Biochemist: How does the starting minibinder sit on this target, a YqcC family protein from Psychromonas?

The target sequence is MNFTSLVVILENDFLGVDNMLNQNSKNEKITDTDLTKEQKLLILLDDLMALLKVNGYWETKQPTIEQLASQQPFAIDMLTFTQWLQFIFIVRMKRLIVMQQTLPTTMSIAPMASQVLPNEFALFKILSVIDSVISE

The starting design is NKKEIYAEIARLRKEFNEIWPIFEEARQEAKESGSPAAAEKAEELQRRLKEILDKIIDLYEKA

Here is the predicted structure of the unmutated complex.
């Protein structure tokens, strides 16, 4: 057993944003259900991750550097759509939010889900909500 | 109303998170042992998790 390896795994907690109370301490213009766009997106991204895991799309093996470096839309030449969601989309969006960087102002990923995974209705629905929240 | 919707989502996410580790254990046991009982438990828990996610997603659409 290697306890040091378990400690290294725990450093991934920087991905978690589980303290929405920070936003409540600032002030009030809060008529908007008290959740910011970024807070809504973090919740949605976590639920997208859960959906991918429950349906068996969540992979434990990291794609190669060449696969992650694709220049094509959705990395369609190198990754499946769900791999793109897991290893590129979710990672980038969470990083932008955690680092307080500018989010995209438009997004349209739900149509790709309906095209490549037409039987995954829940996936299409949650991606449609994500597209809509980004465009707020 | 939106505040009530997000509170319900949070409650459902809590239920999901309580079930998830039990599902993971059953799935891993079914994979390792081939036990039909472990596989059946994992399938039942998976159905519950999918139902919770469907409810959450429907609530997002109402918000």
């Amino acid at each position: 057993m290697n306890f040091t390896s378990l400690v290294v795994i725990l450093e991934n907690d920087f991905l978690g944003v589980d303290n929405m109370l920070n936003q409540n301490s600032k002030n009030e213009k809060i008529t908007d259900t008290d959740l910011t766009k970024e807070q809504k997106l973090l919740i949605l991204l976590d639920d997208l991750m859960a959906l991918l895991k429950v349906n068996g799309y969540w992979e434990t093996k990291q794609p190669t550097i060449e696969q992650l470096a694709s220049q094509q839309p959705f990395a369609i030449d190198m990754l499946t759509f769900t791999q793109w969601l897991q290893f590129i989309f979710i990672v980038r969006m969470k990083r932008l939010i955690v680092m307080q960087q500018t989010l995209p102002t438009t997004m349209s990923i739900a149509p790709m889900a309906s095209q490549v995974l037409p039987n995954e209705f829940a996936l299409f629905k949650i991606l449609s909500v994500i597209d809509s929240v980004i465009s707020e | 109303n939106k505040k009530e919707i997000y509170a319900e989502i949070a409650r459902l996410r809590k239920e999901f998170n309580e079930i998830w580790p039990i599902f993971e254990e059953a799935r891993q046991e079914a994979k390792e042992s081939g036990s039909p009982a472990a596989a059946e438990k994992a399938e039942e828990l998976q159905r519950r998790l999918k139902e919770i996610l469907d409810k959450i997603i429907d609530l997002y659409e109402k918000a």

Structural biologist: Every structure and outcome here comes from computation, not measurement. The binder lays two helices across a mostly helical surface. Its Phe16, Trp20, Leu49 and Leu53 gather around target Val54, while its Arg13 and Tyr60 make polar contacts with target Asp47. Binder Ile57 rests against target Ala122, Lys125 and Ile126, and binder Tyr6 meets target Leu35. This design is our initial reference.

Biochemist: I'd welcome your opinion on whether Ile57Tyr pushes the binder's affinity up or down.

Structural biologist: Far down, by prediction. No reliable bound arrangement emerges, so the new contacts are unknown. Isoleucine fits against target Ala122, Lys125 and Ile126, and a tyrosine ring may be too bulky there.

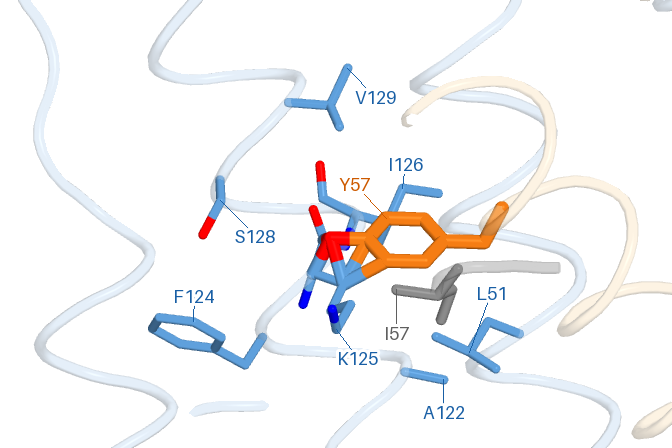
Ile57Tyr, with the old side chain gray, the new one orange and target residues blue, including Ala122, Lys125 and Ile126. Each close-up shows one of several predicted models, with close polar atoms joined by dashes; the text counts only contacts that most of the models share.

Biochemist: Estimate whether Lys50Arg improves, impairs, or maintains binding.

Structural biologist: Likely maintains, in the model. This second-helix position trades packing against target Val54 for a hydrogen bond to target Asn55, apparently an even exchange. The reference stays.

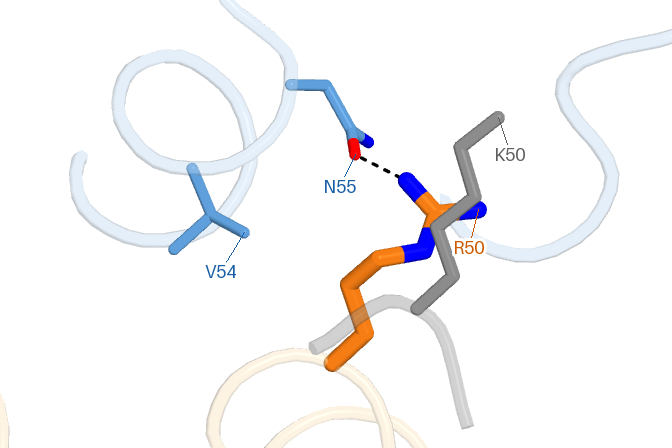
Lys50Arg beside target Val54 and Asn55.

Biochemist: Would Asn17Ala + Lys50Asn be preferred over the reference for engaging the target?

Structural biologist: Yes, it is predicted to bind better and becomes the reference. Binder Asn17 has no stable contact, whereas alanine lies against target Leu21. Binder Asn50 gives up lysine's packing to hydrogen-bond with target Asn55. The binder also shifts: its Arg27 gains a hydrogen bond to the backbone of target Lys53, and its Gln46 loses one to that of target Val54. Neither replacement can be credited alone.

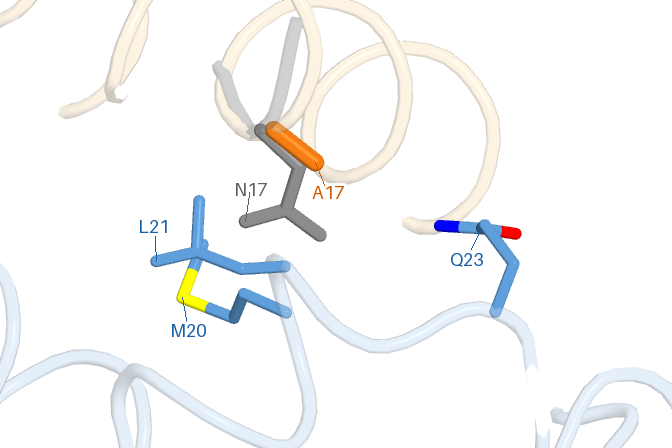
Asn17Ala near target Met20, Leu21 and Gln23, with the old binder laid onto the new pose.

Biochemist: Describe the binding consequence of Lys2Met.

Structural biologist: None, as modelled. Neither side chain at this end of the first helix holds on to the target. Binder Gln46 regains its hydrogen bond without evident benefit, and the reference stands.

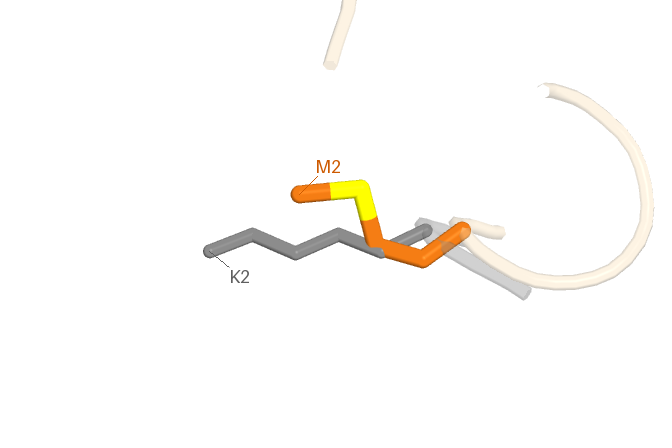
Lys2Met, with no target residue close enough to draw.

Biochemist: Does Ala7Leu + Phe23Val push affinity up or down?

Structural biologist: Sharply down, the prediction says, and the candidate cannot be placed with confidence. In the reference, binder Ala7 only grazes target Thr31, as binder Phe23 does target Val54. Such light contacts don't explain so large a loss.

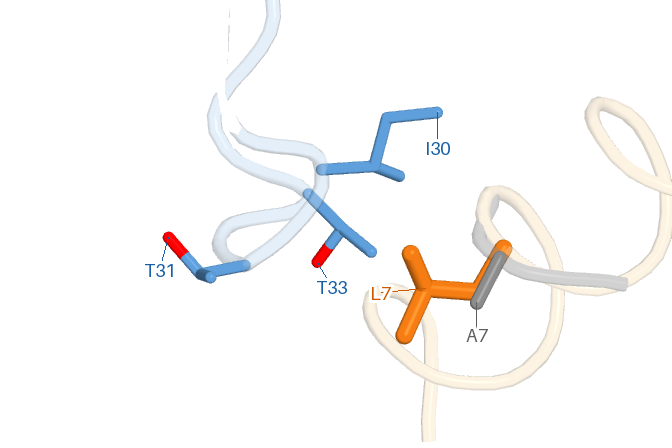
Ala7Leu near target Ile30, Thr31 and Thr33.

Biochemist: Would you expect Lys3Gln + Asp54Phe to improve, impair, or maintain binding?

Structural biologist: It is expected to impair it. Binder position 3 loses faint contacts with target Thr31 and Asp32, while binder Phe54 packs against target Ala122, which the aspartate hardly reaches. The cause is unclear, but added hydrophobic contact does not guarantee a gain.

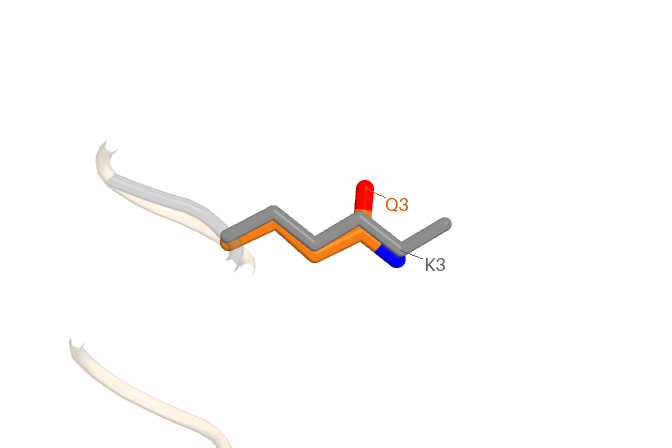
Lys3Gln, with the old binder laid onto the new pose and no target residue near enough to draw.

Biochemist: Would the Trp20Tyr candidate be preferred over the reference?

Structural biologist: Yes, its computed binding is better, so it is carried forward. Tryptophan here touches target Val17, Lys53 and Val54; tyrosine keeps the latter two, and binder Arg13 gains packing against target Asp47. The smaller ring may let the first helix settle more comfortably in this particular design.

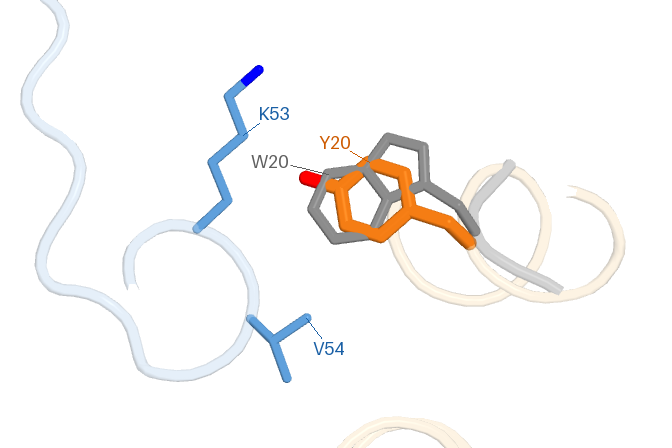
Trp20Tyr beside target Lys53 and Val54, with the old binder laid onto the new pose.

Biochemist: What does Lys3Arg + Arg13Val do to binding?

Structural biologist: Decline, and the predicted drop is large, leaving no trustworthy pose. Binder Lys3 only brushes target Asp32, but binder Arg13 forms salt bridges with target Asp46 and Asp47. A short, uncharged valine cannot pair with those carboxylates, making it the likelier cause.

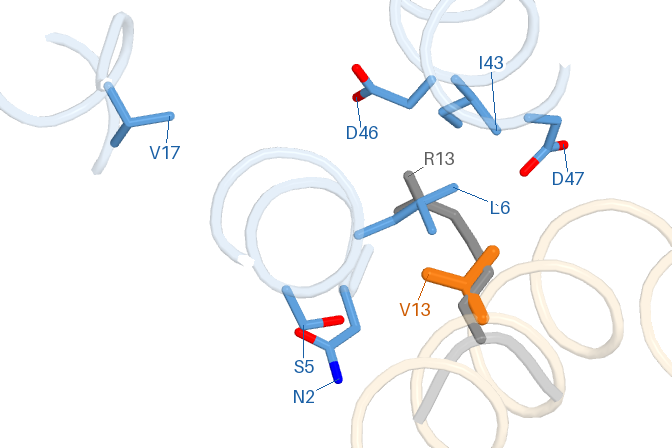
Arg13Val with target residues including Ile43, Asp46 and Asp47.

Biochemist: What is your opinion of Lys2Asn + Tyr60His: affinity up or down?

Structural biologist: Up, in the prediction, and this becomes the reference. Like tyrosine, binder His60 lies against target Ile43, Leu44 and Val129 and hydrogen-bonds to target Asp47, though it no longer packs against that aspartate. Binder position 2 merely moves its glancing contact from target Asp32 to Asp34.

Elsewhere, binder Tyr6 reaches target Ile43, and binder Arg13 and Arg27 gain hydrogen bonds to the target backbone at Ile43 and Val54, respectively. Arg13 also loses its bridge to target Asp46 and its packing against target Asp47. A compact polar ring may permit this adjustment, but the replacements are not separated.

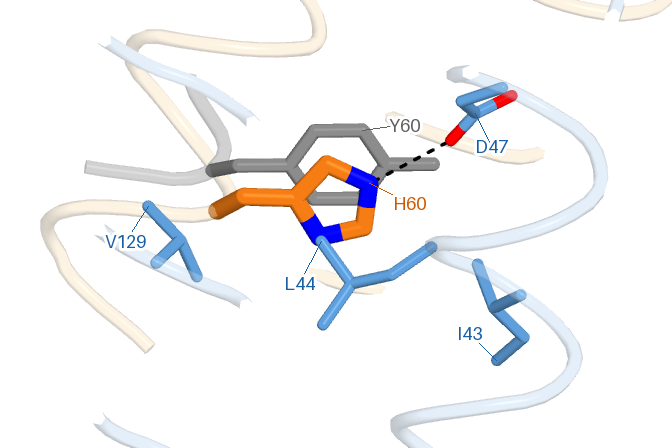
Tyr60His among target Ile43, Leu44, Asp47 and Val129.

Biochemist: Estimate whether Tyr6Ser + His60Phe improves, impairs, or maintains binding.

Structural biologist: Likely impairs, severely in the model. Serine scarcely reaches target Leu35, where tyrosine covers both it and target Ile43. Phenylalanine meets target Lys40, Ile43 and Leu44, but loses target Val129 and cannot hydrogen-bond to target Asp47. The binder shifts, gaining polar contacts elsewhere while its Leu53 and Ile57 lose some packing. Either replacement could be responsible.

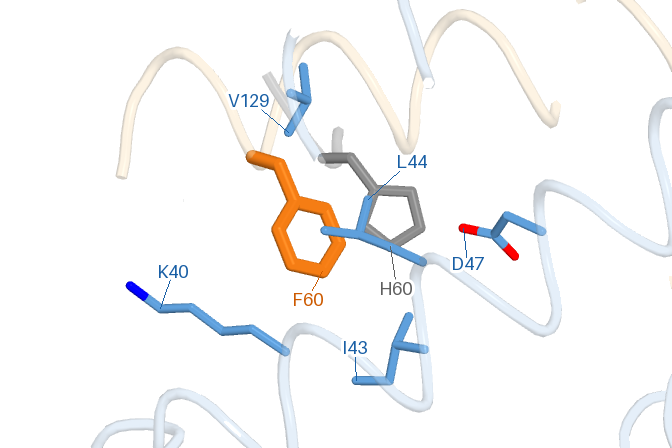
His60Phe among target Lys40, Ile43, Leu44, Asp47 and Val129.

Biochemist: Would Arg27Ser + Ile56His be preferred for engaging the target?

Structural biologist: No, the reference is predicted to bind far better. Serine loses arginine's hydrogen bonds to the target backbone at Lys53 and Val54, presumably for lack of reach. Histidine keeps isoleucine's contact with target Asp47 and adds a hydrogen bond, but the pose moves and binder His60 leaves target Val129. The blame cannot be divided from this pair.

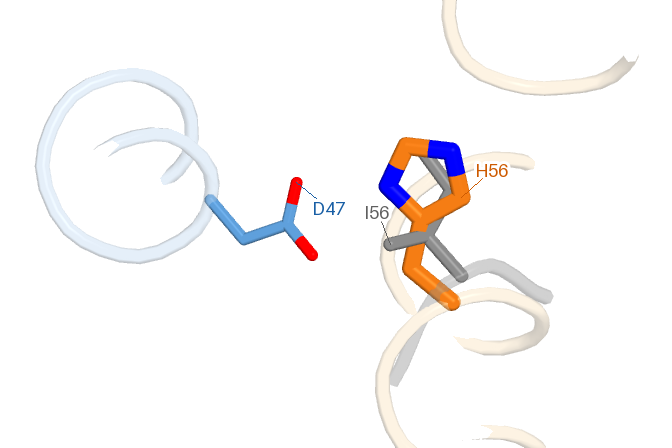
Ile56His beside target Asp47.

Biochemist: Give me a verdict on the binding consequence of Lys3Arg + Arg13Ala.

Structural biologist: Decline, a steep one as computed. Binder Arg3 picks up target Thr33, but alanine loses everything Arg13 supplies: the salt bridge to target Asp47, plus packing and a backbone hydrogen bond at target Ile43. That again suggests Arg13 matters, although both candidates removing it so far also carry Lys3Arg.

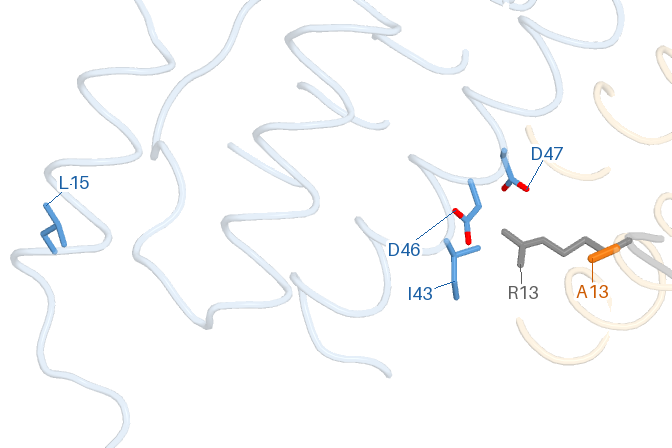
Arg13Ala near target Leu15, Ile43, Asp46 and Asp47.

Biochemist: Does Lys3Val alone move affinity up or down?

Structural biologist: Neither direction, it seems from the prediction. Valine nestles against target Ile30 and Thr31, where lysine has no lasting contact, and binder Phe16 gains target Phe14. These additions appear to count for little, and the reference keeps lysine.

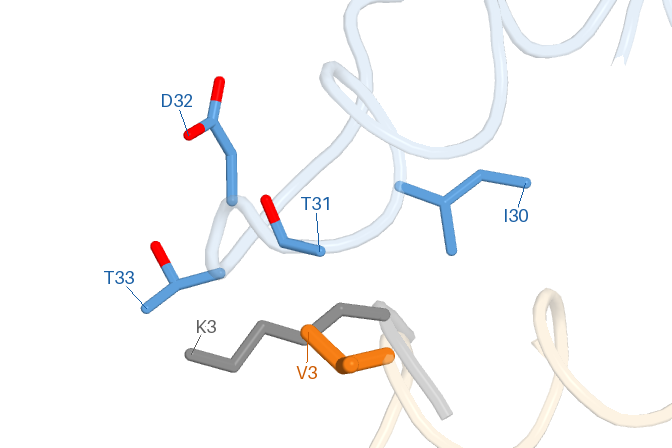
Lys3Val near target Ile30, Thr31, Asp32 and Thr33.

Biochemist: Is Lys3Gly + Arg13Tyr likely to improve, impair, or maintain binding?

Structural biologist: To impair it, by prediction. Glycine just skims target Thr31. Tyrosine contacts target Met20 and Asp47 and hydrogen-bonds to the latter, but offers no salt bridge, and binder Tyr20, Ile56 and His60 each lose packing. A neutral hydrogen bond may only partly substitute for arginine's charge; glycine could also loosen the helix.

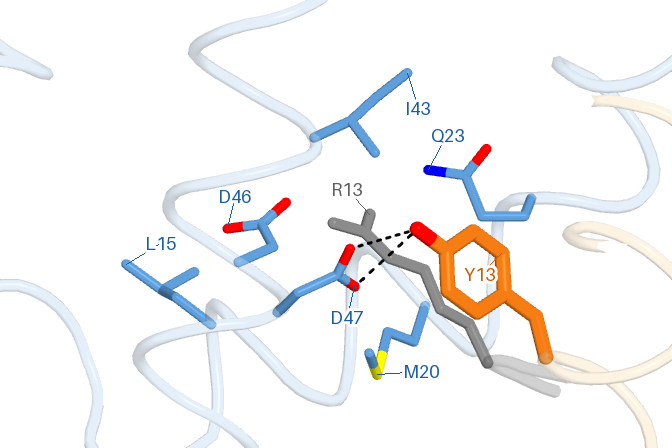
Arg13Tyr with target residues including Met20, Ile43 and Asp47.

Biochemist: Would Tyr20Trp be preferred over the reference?

Structural biologist: No; neither is predicted to bind better, so tyrosine stays. Both rings cover target Lys53 and Val54. Tryptophan adds target Leu15 and binder Phe16 gains target Phe14, while binder Phe23 loses target Val54. Tyrosine's earlier advantage seems to depend on the surrounding design, which now carries Asn2 and His60.

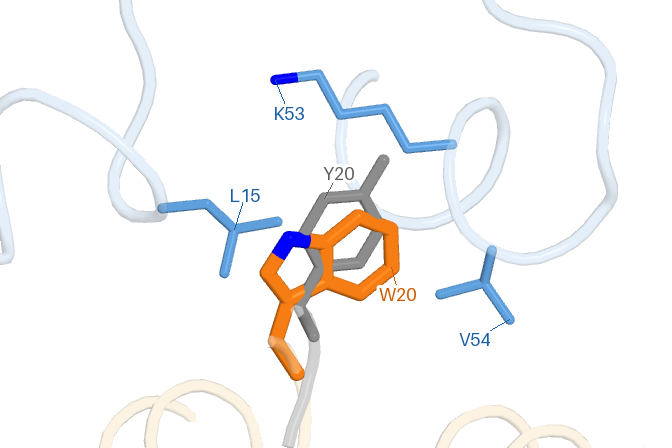
Tyr20Trp beside target Leu15, Lys53 and Val54.

Biochemist: Describe the effect of Tyr6Phe on binding.

Structural biologist: None, as computed. Either ring lies against target Leu35 and Ile43, so the hydroxyl looks dispensable on this hydrophobic patch. The reference is unchanged.

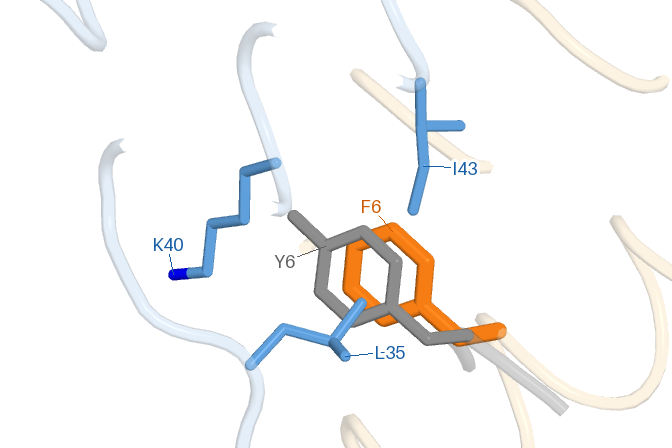
Tyr6Phe beside target Leu35, Lys40 and Ile43.

Biochemist: Which way does Lys3Leu + Glu61Gln push affinity?

Structural biologist: Neither way, in the model, so neither is kept. Leucine gains a contact with target Asp32 that lysine lacks. Glutamine rests on target Val129 as glutamate does, suggesting that this contact needs no charge.

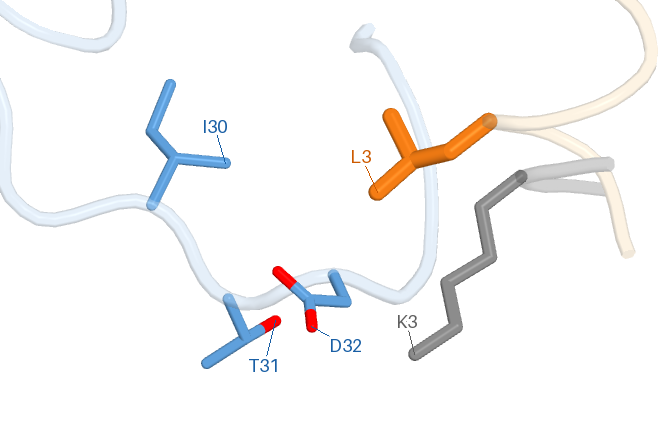
Lys3Leu near target Ile30, Thr31 and Asp32.

Biochemist: Which design comes out best overall?

Structural biologist: The one carrying Lys2Asn + Asn17Ala + Trp20Tyr + Lys50Asn + Tyr60His. Its predicted binding is far better than the starting design's, and its interface is modelled with confidence.

Its sequence is NNKEIYAEIARLRKEFAEIYPIFEEARQEAKESGSPAAAEKAEELQRRLNEILDKIIDLHEKA

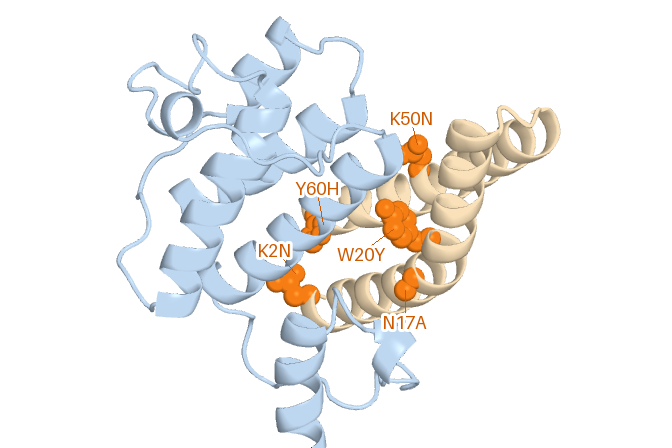
The whole final complex, with the target pale blue, the binder pale orange and side chains that differ from the start as orange spheres.

Biochemist: What does this target want from a binder?

Structural biologist: The predictions favor polar partners for target Asp47, set within hydrophobic packing. On the binder, that means arginine at 13 for the salt bridge, and a hydrogen-bonding ring such as histidine at 60, which also covers target Ile43, Leu44 and Val129.

Around target Val54, the favored binder places Phe16, Phe23, Leu49, Leu53 and either tyrosine or tryptophan at 20. Its long Arg27 reaches the nearby target backbone, and its Asn50 bonds to target Asn55. Tyrosine or phenylalanine at binder position 6 suits target Leu35 and Ile43, while binder Ile57 suits the patch at target Ala122 and Ile126.

The predictions argue against tyrosine at binder position 57 and against giving up Arg13. Shrinking binder residues 6, 23 or 27, or removing the hydrogen bond at 60, also looks risky, though all these warnings except the one at 57 rest on paired replacements. Extra contacts from binder position 3 bring no predicted gain, so preserving the interactions around target Asp47 and Val54 appears to matter more than extending the interface's edge.